Changes to a nanobody designed against bacterial 5-hydroxyisourate hydrolase

Target, 5-hydroxyisourate hydrolase: MISIKKILLSLASLPIILSAAEYQLSTHILDISKGGNAKNVKVELYKLENNNQWTKIDEKYTGENGRITDFLPYTNTQNTVSGVYKLKFYTKDYFDKENTKSFYPYIEVGFEASKDQKHYHVPLTLSPFGYSTYRGS

Starting nanobody, numbered sequentially along the chain: QVQLVESGGGLVQPGGSLRLSCAASGSDLIYAAMGWYRQAPGEQRESVASMDFNGLTAYADSVKGRFTISRDNAKNTVALQMNSLKPEDTAVYYCHAFYDSSRYDAEYWGQGTQVTVSS

Nothing here was measured; all structures and binding effects are computational predictions.

1. The predicted affinity conferred by D52S, in CDR2, trailed that of the parent sequence, the starting nanobody. The binder's Asp52 had hydrogen-bonded to target Thr125 and Ser132, whereas serine only rested against Thr125. A carboxylate probably suited these hydroxyl-bearing residues better than the shorter, neutral side chain. Asp52 was retained.

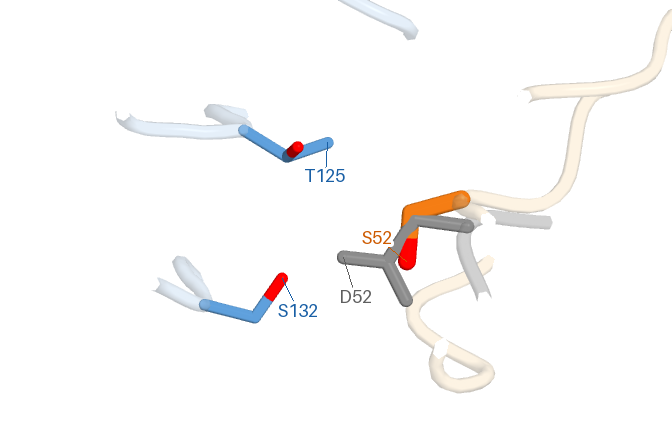
D52S beside target Thr125 and Ser132, with the old side chain gray, the new one orange and target residues blue. The close-ups each come from a single predicted structure, whose polar contacts are dashed; the discussion ignores those that don't recur across predictions.

2. The modelled interaction of the A58V, R103K, E107M candidate kept roughly the strength of the parent sequence. In CDR2, valine lay against target Ile32 and Ser33, as alanine had. In CDR3, lysine merely grazed target Arg67, like the arginine before it, and methionine only brushed target Gly35. None was carried forward.

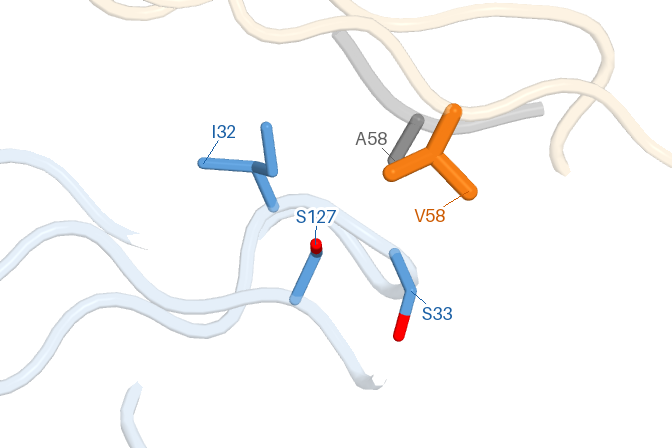
A58V with target Ile32, Ser33 and Ser127.

3. For predicted binding, N54L with Y104G was beneficial. In CDR2, leucine gave up asparagine's hydrogen bond to target Ser132 but packed against both Ser132 and Tyr134. In CDR3, glycine preserved the backbone hydrogen bond to target Arg67, which required no side chain. Added nonpolar contact or a freer loop may have helped, but the changes were not separated. This candidate became the parent sequence.

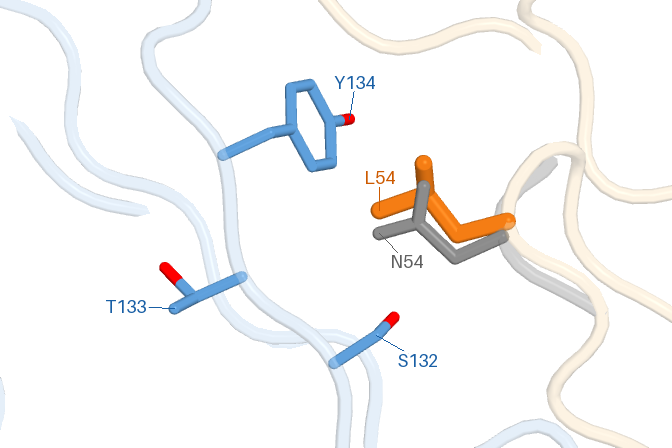
N54L with target Ser132, Thr133 and Tyr134.

4. The computed affinity conferred by F53L exceeded that of the parent sequence. Leucine in this CDR2 position leaned on target Tyr134, as phenylalanine had, and the binder's Asp52 regained a hydrogen bond to target Thr125 lost in candidate 3. The smaller side chain may have let the loop settle more favorably, although some contacts elsewhere disappeared. F53L was carried forward.

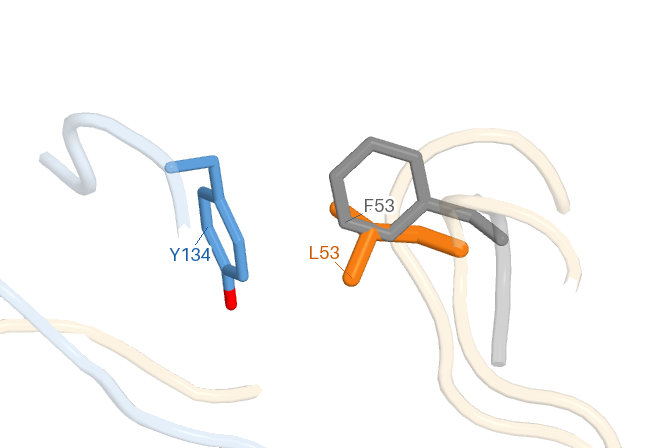
F53L with target Tyr134.

5. With T57E and S102H, the predicted interaction remained about as strong as that of the parent sequence. CDR2 position 57 scarcely reached target Ile32 with either side chain. In CDR3, histidine kept serine's contacts with target His121 and Ser137 and added packing against His119 and Ser137, without evident benefit. Neither change was kept.

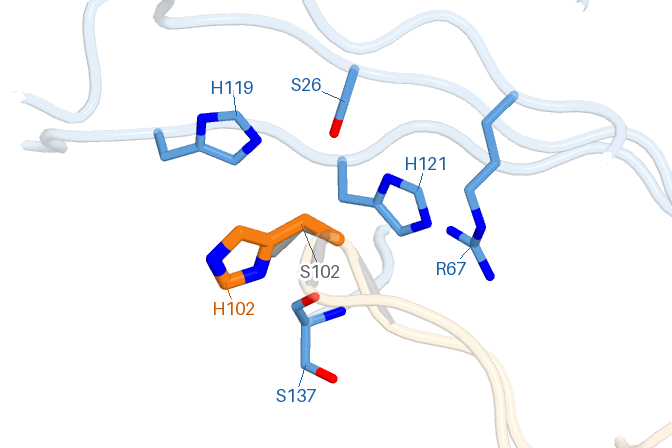
S102H with target Ser26, Arg67, His119, His121 and Ser137.

6. For modelled binding, the combination of D52Q, T57F and D100S was severely harmful. Glutamine preserved the hydrogen bonds of the binder's Asp52, and Phe57 found no lasting contact. At CDR3 position 100, serine still hydrogen-bonded to target His28 and His121 and reached Pro123 and Tyr134, but the salt bridge to Arg67 was gone. Removing the negative charges at 52 and 100 plausibly contributed, though neither was tested alone here. The parent sequence stood.

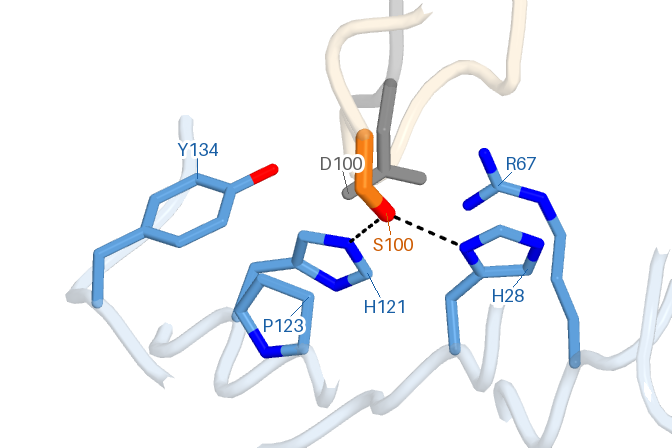
D100S with target His28, Arg67, His121, Pro123 and Tyr134.

7. The predicted affinity conferred by Y31F, F98E and R103Y fell far below that of the parent sequence. The candidate could not be placed reliably on the target, so its contacts were unknown. The binder's Tyr31 and Arg103 had lacked steady contacts, whereas its Phe98, in CDR3, had covered target His28 and Leu30. Putting a charge against that partly nonpolar surface was the likeliest, though unproven, cause. All three changes were discarded.

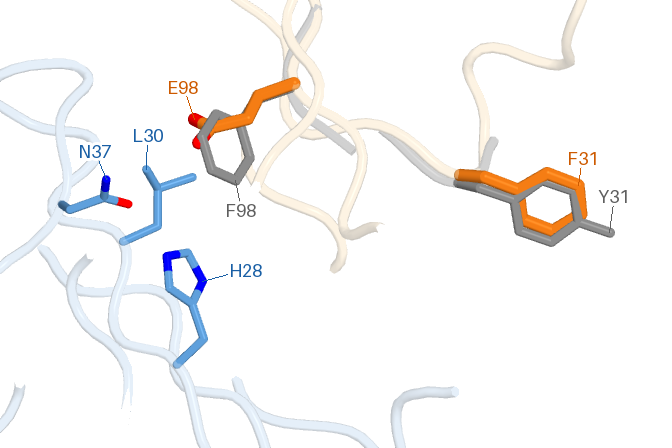
F98E and Y31F, laid onto the earlier design's pose, with target His28, Leu30 and Asn37.

8. The computed interaction of the D52E, L53F, G104F candidate lost much strength against the parent sequence. The longer glutamate kept the hydrogen bond to target Ser132 but not that to Thr125. Binder Phe53 still met target Tyr134 but reversed the favorable change of candidate 4, and binder Phe104 added bulk without new contact. These modest contact differences did not fully explain the loss, and nothing was carried forward.

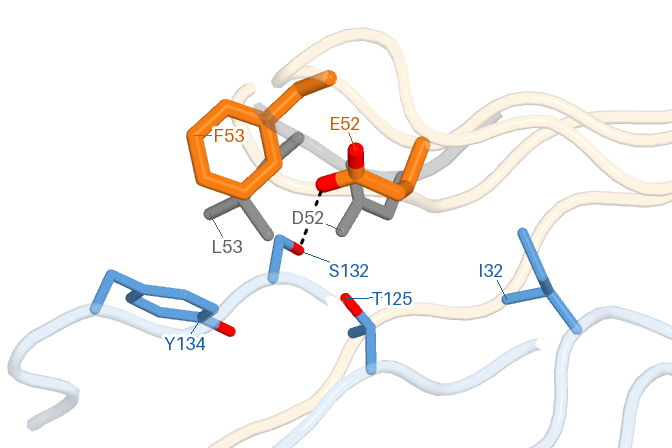
D52E and L53F with target Ile32, Thr125, Ser132 and Tyr134.

9. For predicted binding, D52G, S101D and G104Y together were very harmful. Glycine at 52 forfeited the hydrogen bonds to target Thr125 and Ser132. The binder's Asp101 and Tyr104 kept their backbone bonds to target Arg67, but the new carboxylate formed no salt bridge. Losing Asp52 probably contributed, as candidate 1 suggested. The parent sequence was unchanged.

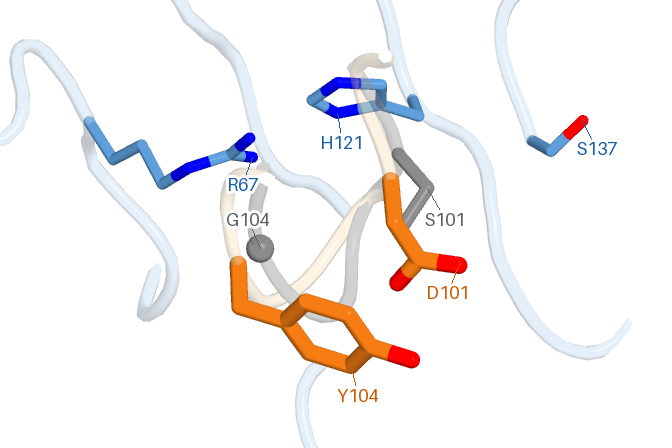
S101D and G104Y with target Arg67, His121 and Ser137.

10. The modelled affinity conferred by S102A about equalled that of the parent sequence. Alanine lost serine's side-chain hydrogen bond to the backbone of target Ser137, while the bond between their backbones and the packing on target His121 persisted. The hydroxyl therefore appeared dispensable. The parent sequence kept serine.

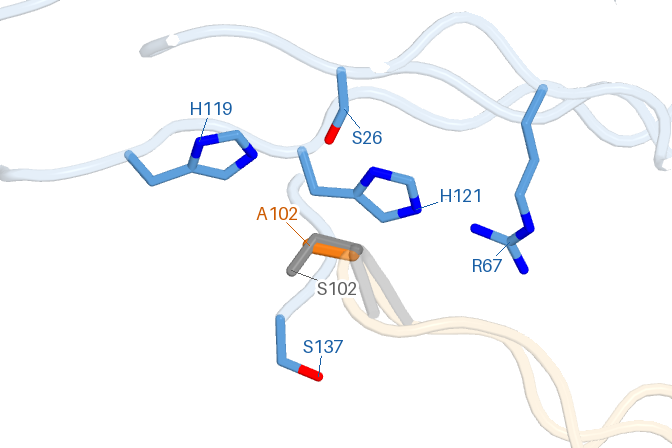
S102A with target Ser26, Arg67, His119, His121 and Ser137.

11. With A32V, A33F and S102A, the predicted interaction gained strength over the parent sequence. The binder's CDR1 alanines had made little or no contact. Now its Val32 met target Leu30 and Tyr134, and its Phe33 spread across target Leu30, Ile32 and Gly35. Alanine at 102 behaved as before, and since it had been neutral alone, the gain probably came from the CDR1 pair burying hydrophobic surface. All three changes entered the parent sequence.

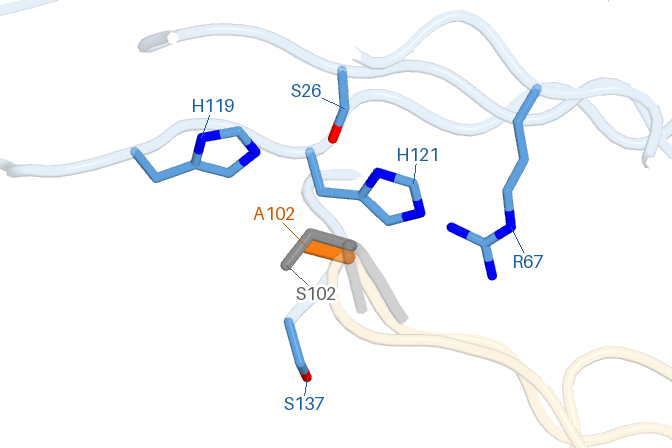
S102A with target Ser26, Arg67, His119, His121 and Ser137.

12. For computed binding, F33R was harmful. Arginine still lay along target Leu30 and Gly35 but no longer covered target Ile32, and the binder's neighboring Val32 lost contact with Leu30. A flexible, charged side chain apparently suited this hydrophobic patch less well than an aromatic ring. Phe33 was retained.

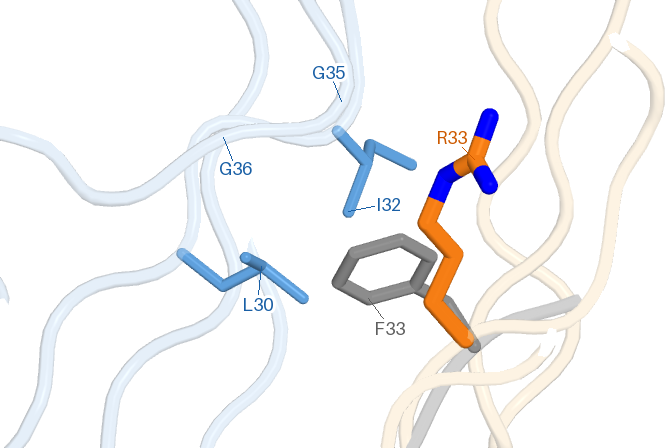
F33R with target Leu30, Ile32, Gly35 and Gly36.

13. The predicted affinity conferred by D105A and E107Q, both in CDR3, roughly matched that of the parent sequence. Alanine gave up aspartate's salt bridge to target Arg67 and most of its contact with His28, while position 107 remained at the fringe of target Gly35. That salt bridge seemed expendable, perhaps because the binder's Asp100 also paired with Arg67. Neither change was adopted.

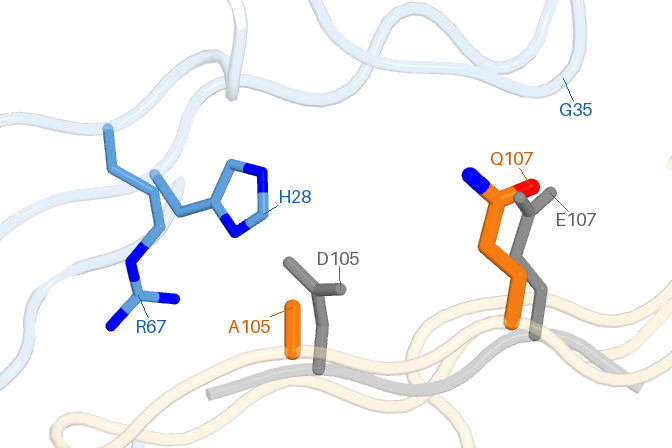
D105A and E107Q with target His28, Gly35 and Arg67.

14. The modelled interaction of the F33A, D100E candidate was much weaker than that of the parent sequence. Alanine left target Leu30 and Ile32 nearly untouched and lost Gly35. Glutamate preserved aspartate's hydrogen bonds to target His28 and His121 and its salt bridge to Arg67. The contacts thus pointed to the missing ring, although a cost from the longer acid could not be excluded. Both changes were discarded.

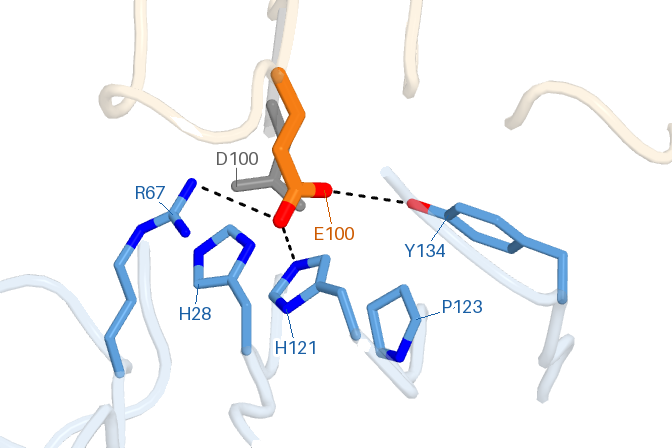
D100E, with the old binder laid onto the new pose, beside target His28, Arg67, His121, Pro123 and Tyr134.

15. For predicted binding, F98L was harmful. Leucine kept phenylalanine's contact with target Leu30 but lost that with His28. Hydrophobicity alone seemed insufficient here, with the broader ring probably needed to span both residues. Phe98 was retained.

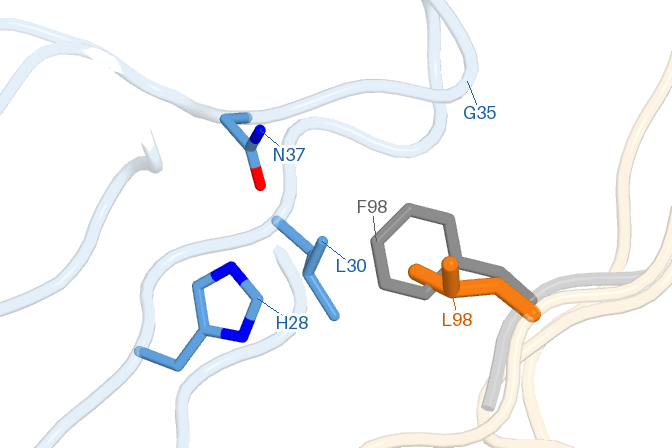
F98L with target His28, Leu30, Gly35 and Asn37.

The best design overall was candidate 11, carrying A32V, A33F, F53L, N54L, S102A and Y104G. Its interface was modelled with confidence, and it was predicted to bind far better than the starting nanobody.

Final sequence: QVQLVESGGGLVQPGGSLRLSCAASGSDLIYVFMGWYRQAPGEQRESVASMDLLGLTAYADSVKGRFTISRDNAKNTVALQMNSLKPEDTAVYYCHAFYDSARGDAEYWGQGTQVTVSS

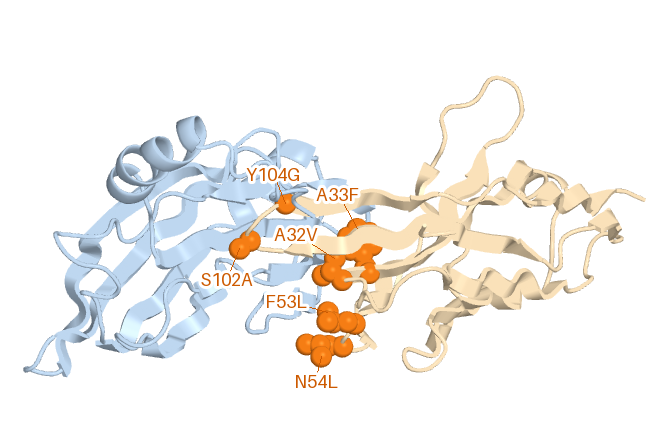
The final complex, with the target pale blue, the binder pale orange and side chains that differ from the start as orange spheres.

The predictions favored hydrophobic cover for target Leu30 and its surroundings: phenylalanine at binder position 33 reaching target Ile32, phenylalanine at 98 reaching target His28, and valine at 32, though valine was never tested alone. Near target Ser132 and Tyr134 they favored leucine at 53, and leucine at 54 when introduced with glycine at 104.

They also favored a short acid at binder position 52, facing target Thr125 and Ser132. Aspartate at 100, bonded to target His28, His121 and Arg67, appeared worth keeping, although it was replaced only alongside other changes. Binder residues 101, 102 and 104 held target Arg67 and Ser137 through their backbones, and small side chains sufficed there. Positions 58, 102, 103, 105 and 107 tolerated some variation. The changes to avoid, according to the predictions, were charged or smaller side chains at 33 and 98, and any loss of the aspartate at 52.